The target is a type II toxin-antitoxin system HicB family antitoxin from a Betaproteobacteria bacterium.

Target sequence, possibly a single domain: MTFFVEGLSRHHEPETQVRRIGEYQTVAEAIAVAQRTVDEFLRRERKPGMDAKALFSHYQAHGEYPFIFRDDDKTINVPGFNHAHYAMIRAAELCGGKK

Starting minibinder: SLSNLSVEEKKELLKIYSRIMNKLLDAQIKAEVEGKEEEAEEIRRLIGIYLKIYKKIKKEKDAQ

In silico complex, binder last:
């Protein structure tokens, strides 16, 4: 059984808004990759002075949104990952982290 | 049905589905911020359906 992670980038041209991030044998691997995709953007894009709202708004406009599908295409959304919810939590953690 | 469409017609469909998904993404974020978890989950389901159709159109277009 294969799980596909598709990345949606709304700021790209319509023809290139969706790319295959990868294919994985377990849902846990797919979730970890989806989380890493969001984490890497937030860590890379955070600037001094950005609060959580500013960072999340930046992710909304410029980030990549991972979605997870099974190989038979019967599962629309794999349980345990919501890119918007994850990004909100991570943005808050990054901006409220220890000194 | 998709086999009868030109590359240019498929490109126009991709623009349409992209716009739909973008509007649904905005609605999802609004529902998440307002704490409407059930509504947000339904919108996520819809986005997944449109994303699946988008992937099919793109696959067919690229095969031409």
């Amino acid at each position: 059984m294969t799980f596909f992670v598709e990345g949606l980038s709304r700021h790209h041209e319509p023809e290139t808004q969706v790319r295959r991030i990868g294919e994985y044998q377990t849902v846990a691997e797919a979730i970890a990759v989806a989380q890493r995709t969001v984490d890497e953007f937030l860590r890379r894009e955070r600037k001094p002075g950005m609060d959580a709202k500013a960072l999340f708004s930046h992710y909304q406009a410029h980030g990549e949104y991972p979605f997870i599908f099974r190989d038979d295409d019967k599962t629309i959304n794999v349980p345990g990952f919501n890119h918007a919810h994850y990004a909100m939590i991570r943005a808050a953690e990054l901006c409220g982290g220890k000194k | 049905s998709l086999s009868n469409l030109s590359v240019e017609e498929k490109k126009e469909l991709l623009k349409i589905y992209s716009r739909i998904m973008n509007k649904l993404l905005d609605a999802q974020i609004k529902a998440e911020v307002e704490g409407k978890e059930e509504e947000a989950e339904e919108i996520r389901r819809l986005i997944g359906i449109y994303l699946k159709i988008y992937k099919k159109i793109k696959k067919e277009k690229d095969a031409q």

All structures here are models, and every effect on binding is predicted from them rather than measured.

Problem: In the binder's second helix, Lys52 hydrogen-bonds to the backbone of target Asp73, while Tyr54 bonds to the backbone of target Pro14 and Gln17 and rests on Val18. What do p.Lys52Glu and p.Tyr54Thr do?

Solution: Predicted binding is reduced. Glu52 meets target Phe69 and Thr54 keeps Val18, but the backbone bonds vanish. Threonine is probably too short to replace tyrosine.

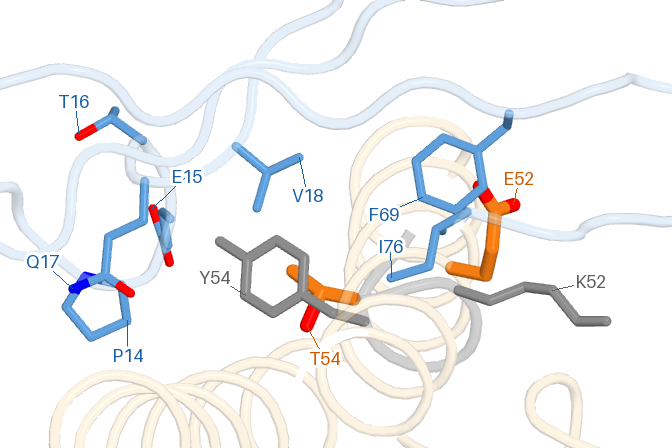
Swaps p.Lys52Glu and p.Tyr54Thr near target Pro14, Val18 and Phe69, with old side chains gray, new ones orange and target residues blue. The close-ups each come from a single predicted structure, whose polar contacts are dashed; some don't hold up in repeat predictions, and the text doesn't count them.

Problem: Leu25, in the first helix, lies against target Leu8 and Tyr65; Arg45 grazes target Ile76 and Asn77. How do p.Leu25Ile and p.Arg45Lys fare?

Solution: Predicted binding is essentially unchanged. Ile25 keeps both partners and Lys45 stays peripheral, as suits conservative swaps. The starting binder remains the working design.

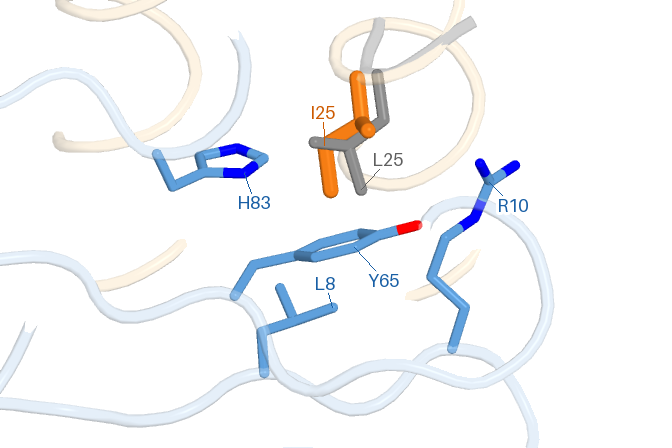
Swap p.Leu25Ile beside target Leu8 and Tyr65.

Problem: Gln28 hydrogen-bonds to target Asn82, whereas Lys10 and Ile43 make no lasting target contact. What follows from p.Lys10Leu, p.Gln28Asn and p.Ile43Val?

Solution: The candidate is predicted to diminish binding. The shorter Asn28 loses that bond and only brushes target His83, a possible cause, though the other swaps, still out of contact, could affect the binder's fold.

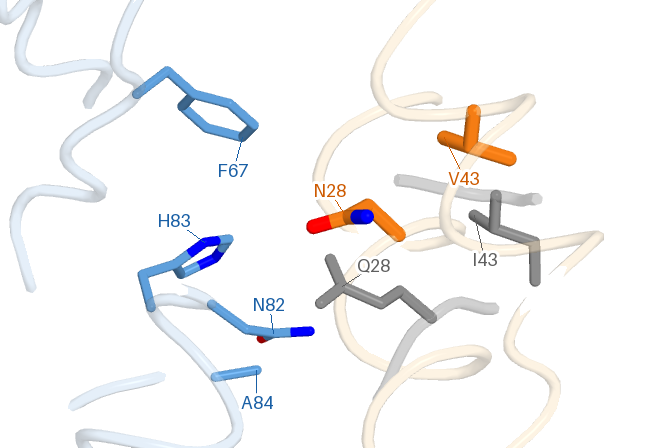
Swaps p.Gln28Asn and p.Ile43Val with target Phe67, Asn82 and His83.

Problem: Leu51 covers target Val18, Phe67 and Phe69. Lys55 forms a salt bridge with target Glu6, close to the like-charged Arg20. What about p.Leu51Glu with p.Lys55Glu?

Solution: Predicted binding is sharply reduced, and the model cannot place the binder reliably. Burying a charge at 51 against hydrophobic strand residues is a likely cost.

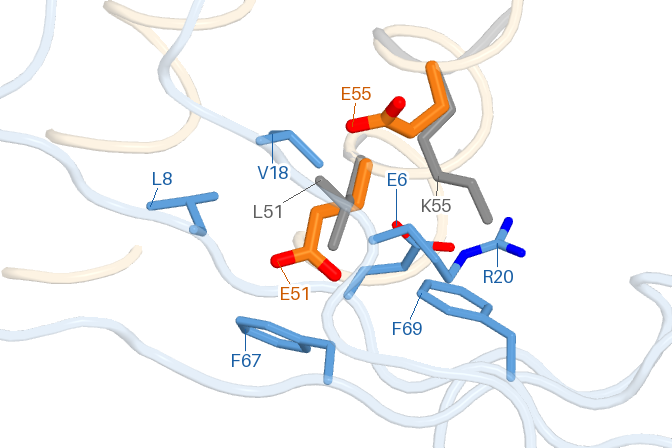
Swaps p.Leu51Glu and p.Lys55Glu, laid onto the earlier pose, near target Glu6, Phe67 and Phe69.

Problem: Leu14 touches target Glu15; Arg44 hydrogen-bonds to target Asn77 and the Phe81 backbone and leans on Asn82. What happens with p.Leu14Ala and p.Arg44Trp?

Solution: The pair is predicted to diminish binding greatly. Ala14 loses contact, while Trp44 gains target Phe67 but gives up the Phe81 bond. Lost packing or the bulky ring may be responsible.

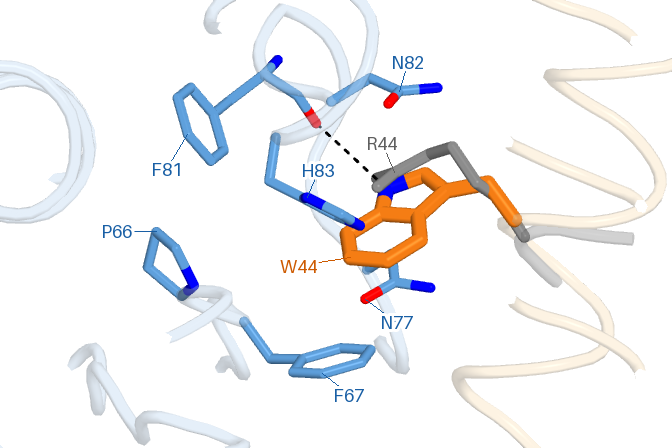
Swap p.Arg44Trp among target Phe67, Asn77, Phe81 and Asn82.

Problem: Arg44 and Arg45 border the target's Asn77 loop, and Ile47 rests on target Phe67. How does a candidate with p.Arg44His, p.Arg45Leu and p.Ile47Phe compare?

Solution: Predicted binding is much reduced. His44 contacts target Phe67 and Asn77, Leu45 has no stable partner, and Phe47 spreads across target Leu8, Phe67 and Ile76. That ring may crowd the interface.

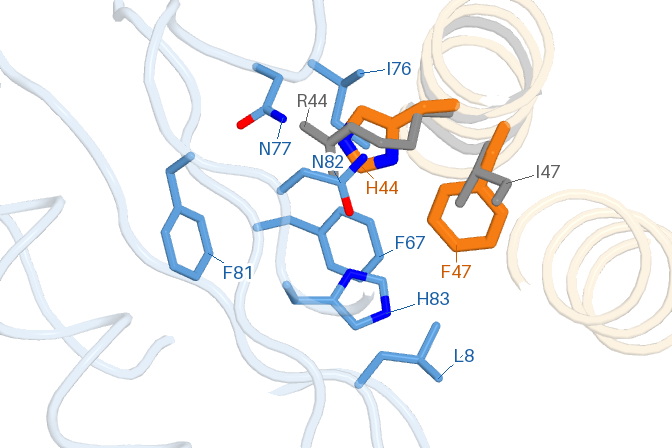
Swaps p.Arg44His and p.Ile47Phe near target Leu8, Phe67 and Asn77.

Problem: Glu32 hydrogen-bonds to target Asn82, and Gly48 scarcely reaches target Phe69, Ile76 and Asn77. What comes of p.Glu32Val and p.Gly48Lys?

Solution: Together they are predicted to boost binding, and they enter the working design. Val32 nestles against target Ala84, His85 and Met88. Lys48 lies across target Phe67 and Phe69 and bonds to the Ile68 backbone. Both plausibly add nonpolar packing.

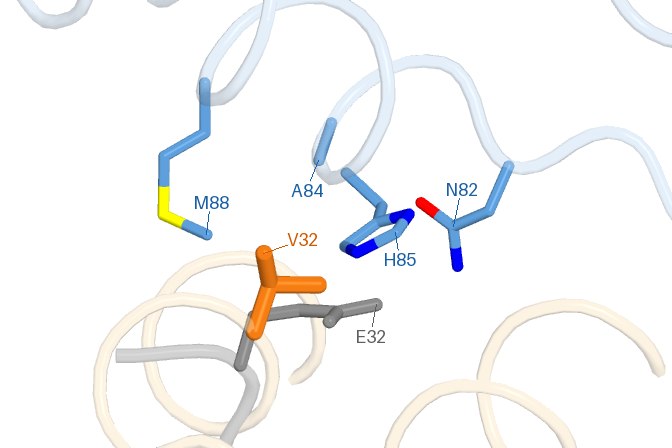
Swap p.Glu32Val beside target Ala84, His85 and Met88.

Problem: Ile29 touches target Phe56 and Gln60, Ile47 touches target Phe67, and Tyr54 bonds to the target's Pro14 backbone. What do p.Ile29Thr, p.Ile47Arg and p.Tyr54Phe bring?

Solution: Predicted binding is greatly reduced, and the binder docks differently. Thr29 moves to target Tyr65 and Phe67, Arg47 to Pro14 and Gln17, and Phe54 to Pro14 and Glu15. Losing two hydrophobic anchors and a hydroxyl probably undermines the original fit.

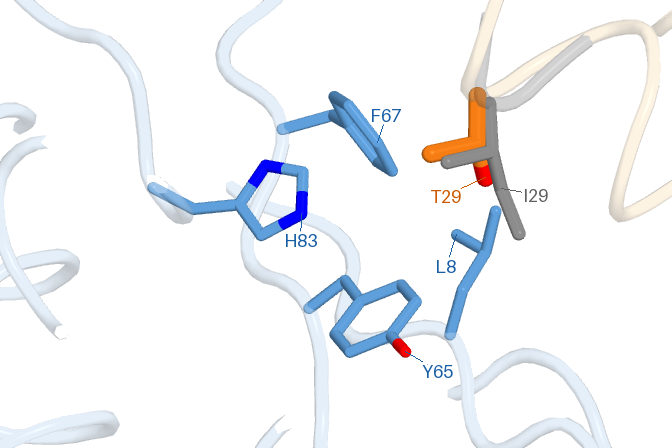
Swap p.Ile29Thr near target Tyr65 and Phe67, with the old binder laid onto the new pose.

Problem: Lys11 touches target Glu15, Arg44 touches target Asn82, and Leu51 covers target Val18, Phe67 and Phe69. What is the effect of p.Lys11Arg, p.Arg44His and p.Leu51Ile?

Solution: Predicted binding is improved, and all three are kept. Arg11 forms a salt bridge with target Glu15, His44 adds Phe67, and Ile51 retains both phenylalanines. Binder Tyr54 also gains bonds to the target backbone. No swap can claim sole credit, but histidine at 44 is evidently acceptable in this company.

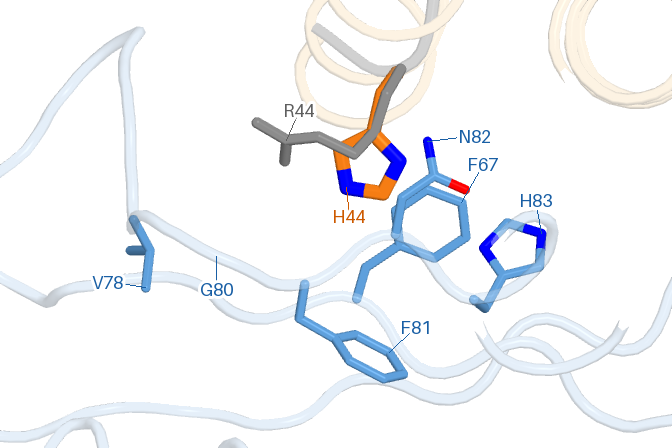
Swap p.Arg44His near target Phe67 and Asn82.

Problem: Ile29 sits against target Phe56 and Gln60, while Glu41 skims target Asn82. Where do p.Ile29Tyr and p.Glu41Arg lead?

Solution: They are predicted to diminish binding. Tyr29 keeps the same partners and Arg41 has none, so the contacts offer little explanation.

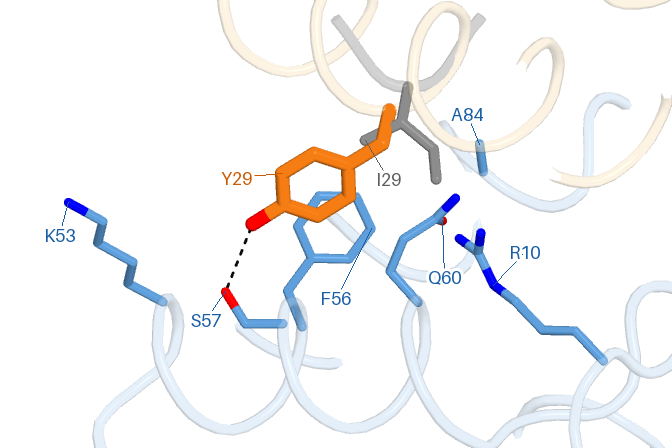
Swap p.Ile29Tyr beside target Phe56 and Gln60.

Problem: Asn22 hydrogen-bonds to target Arg10, and Gln28 now only brushes target Asn82, His83 and Ala84. What about p.Asn22Asp and p.Gln28Tyr?

Solution: Predicted binding is reduced. Tyr28 engages all three neighbors, but Asp22 abandons target Arg10 for Gln17, and binder Leu14, Val32 and His44 each lose a contact. The local gain may disturb the wider fit.

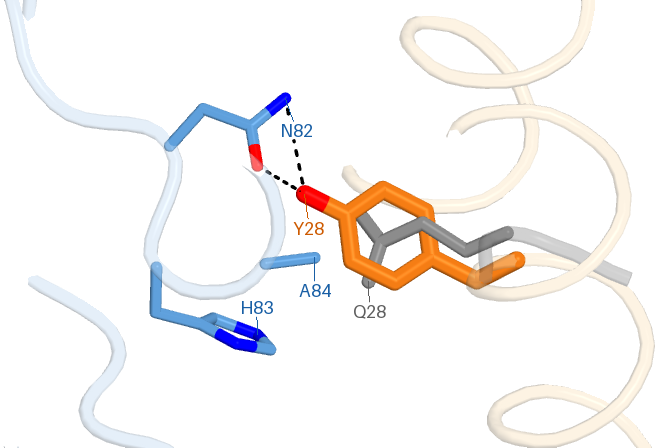
Swap p.Gln28Tyr beside target Asn82, His83 and Ala84.

Problem: Arg45 lightly touches target Ile76 and Asn77; Lys55 contacts target Glu6 and Val18. How do p.Arg45Asn and p.Lys55Arg perform?

Solution: Predicted binding stays level. Asn45 settles on target Ile76, and Arg55 trades Val18 for Phe4 while preserving the Glu6 salt bridge, apparently an even exchange.

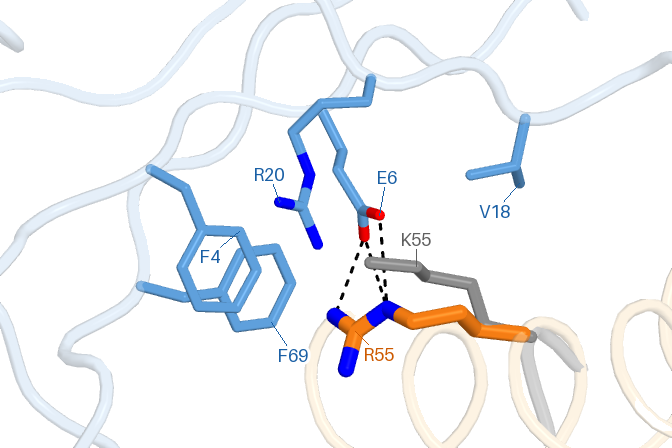
Swap p.Lys55Arg near target Phe4, Glu6 and Arg20.

Problem: Gln28 sits loosely by target Asn82 and His83, and Lys52 now lies on target Phe69. What results from p.Gln28Glu and p.Lys52Leu?

Solution: This candidate is predicted to boost binding and becomes the working design. Glu28 hydrogen-bonds to target Asn82 and His83, and Leu52 contacts target Phe69 and Lys74. Leucine plausibly suits the aromatic surface, though either swap may contribute.

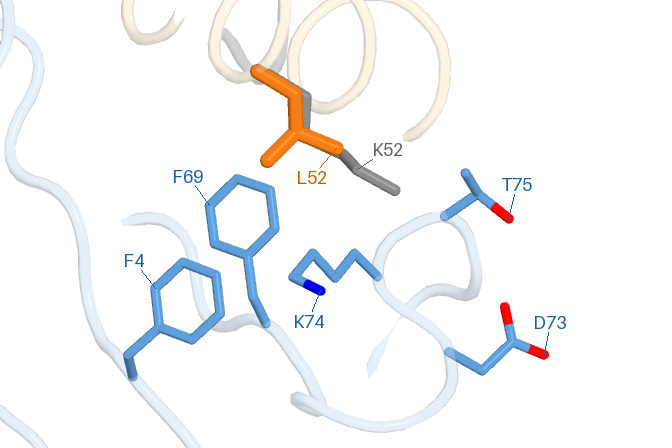
Swap p.Lys52Leu beside target Phe69 and Lys74.

Problem: Asn22 bonds to and rests against target Arg10, and Lys58 touches target Glu15. What do p.Asn22Arg and p.Lys58Met change?

Solution: Predicted binding is reduced. Both new residues keep their partners, but binder Leu14 and Lys15 lose the target's Pro14–Glu15 loop. Adding positive charge near target Arg10 and removing it near Glu15 may both hurt.

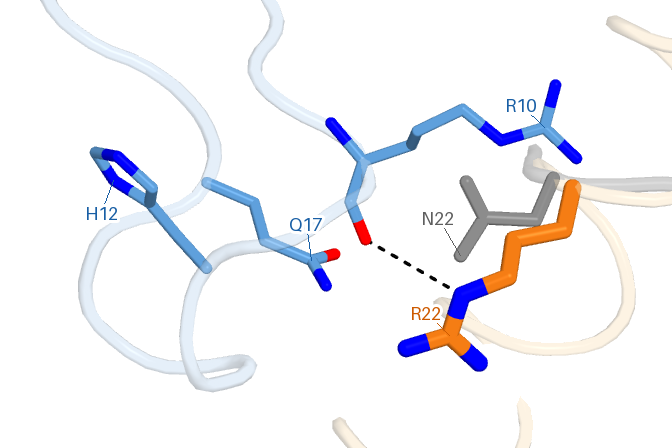
Swap p.Asn22Arg near target Arg10 and Gln17.

Problem: Glu28 bonds to target Asn82 and His83, and Lys55 pairs with target Glu6. What happens with p.Glu28Met and p.Lys55Asp?

Solution: Predicted binding is about unchanged. Met28 merely touches target Asn82, and Asp55 puts a like charge near Glu6. The lost polar contacts seem dispensable, or are offset by new ones from binder His44 and Ile49.

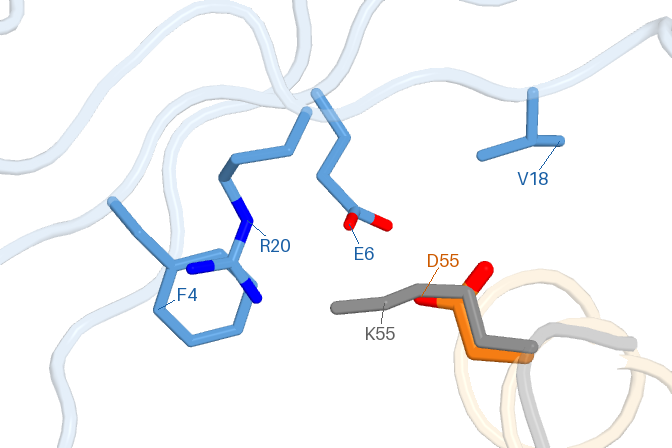
Swap p.Lys55Asp near target Glu6 and Arg20.

Problem: Leu14 touches target Glu15, while Asp26 and Lys55 form salt bridges with target Arg10 and Glu6, respectively. How do p.Leu14Ile, p.Asp26Asn and p.Lys55Glu fare?

Solution: Again predicted binding holds steady. Ile14 adds target Pro14, Asn26 hydrogen-bonds to Arg10, and Glu55 keeps Val18 despite nearby Glu6. This tolerance points to Glu51 as the main problem in the earlier double-glutamate candidate.

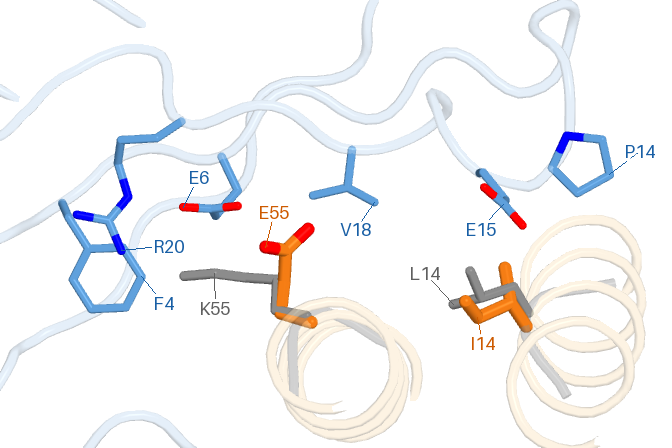
Swaps p.Lys55Glu and p.Leu14Ile with target Glu6, Pro14, Glu15 and Val18.

Problem: His44 contacts target Phe67 and Asn77; Ile51 contacts target Glu6, Phe67 and Phe69. What follows from p.His44Val and p.Ile51Met?

Solution: There is no clear change in predicted binding. Val44 keeps target Phe67, and Met51 extends to Leu8 and Val18. Covering the phenylalanines seems to matter more than exact shape.

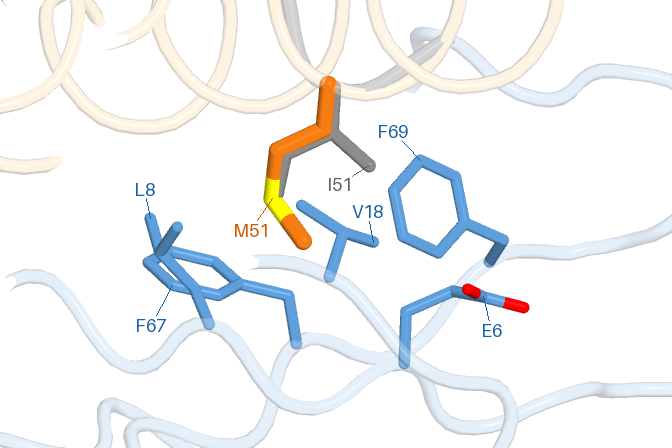
Swap p.Ile51Met among target Leu8, Val18, Phe67 and Phe69.

Problem: Leu25 touches target Leu8, Arg10, Tyr65 and Phe67. Lys48 spans target Phe67 and Phe69 and bonds to nearby backbone, and Lys55 pairs with target Glu6. What about p.Leu25Ala, p.Lys48Met and p.Lys55Leu?

Solution: Predicted binding is largely unchanged. Ala25 keeps only target Tyr65, Met48 touches Phe69 and Asn77, and Leu55 touches Glu6 and Val18. The contacts do not explain why so many losses cost so little.

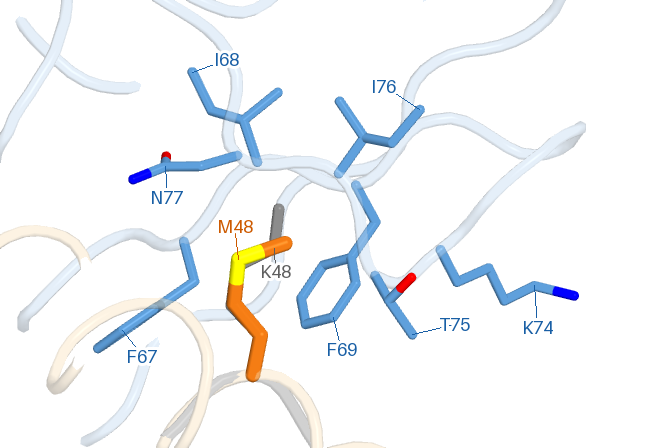
Swap p.Lys48Met near target Phe67, Phe69 and Asn77.

The best design carries p.Lys11Arg, p.Gln28Glu, p.Glu32Val, p.Arg44His, p.Gly48Lys, p.Leu51Ile and p.Lys52Leu. Its interface is confidently modelled, and its predicted binding is greatly improved over the start.

Final sequence: SLSNLSVEEKRELLKIYSRIMNKLLDAEIKAVVEGKEEEAEEIHRLIKIYILIYKKIKKEKDAQ

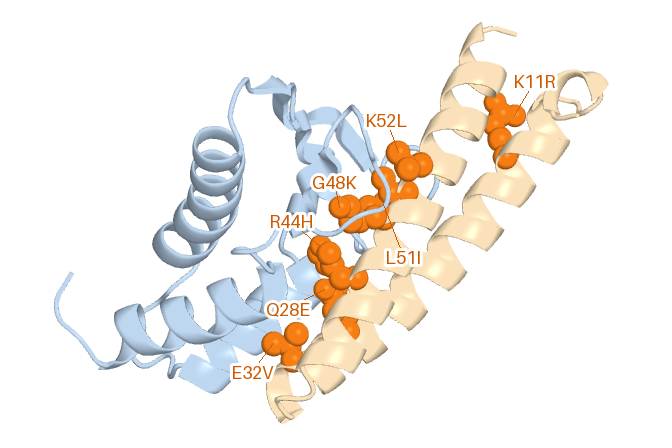
The final complex, with the target pale blue, the binder pale orange and side chains that differ from the start as orange spheres.

The predictions favor a binder that covers target Phe67 and Phe69 with nonpolar groups: isoleucine at 47, isoleucine or methionine at 51, leucine at 52, a long lysine or methionine at 48, and histidine or valine at 44. Against the target's helices, they favor compact hydrophobic residues, Ile29 at Phe56 and Val32 at Ala84 and His85. Along the target loop from Arg10 to Gln17, they favor binder Tyr54 for backbone hydrogen bonds, Arg11 opposite Glu15, and Asn22 beside Arg10.

Binder positions 25 and 55 appear tolerant, and 28 accepts glutamate or methionine. Since the swaps come in groups, the cautions are inferences: avoid charge at 47 or 51, large aromatic rings at 28, 29, 44 or 47, and loss of the hydroxyl-bearing ring at 54.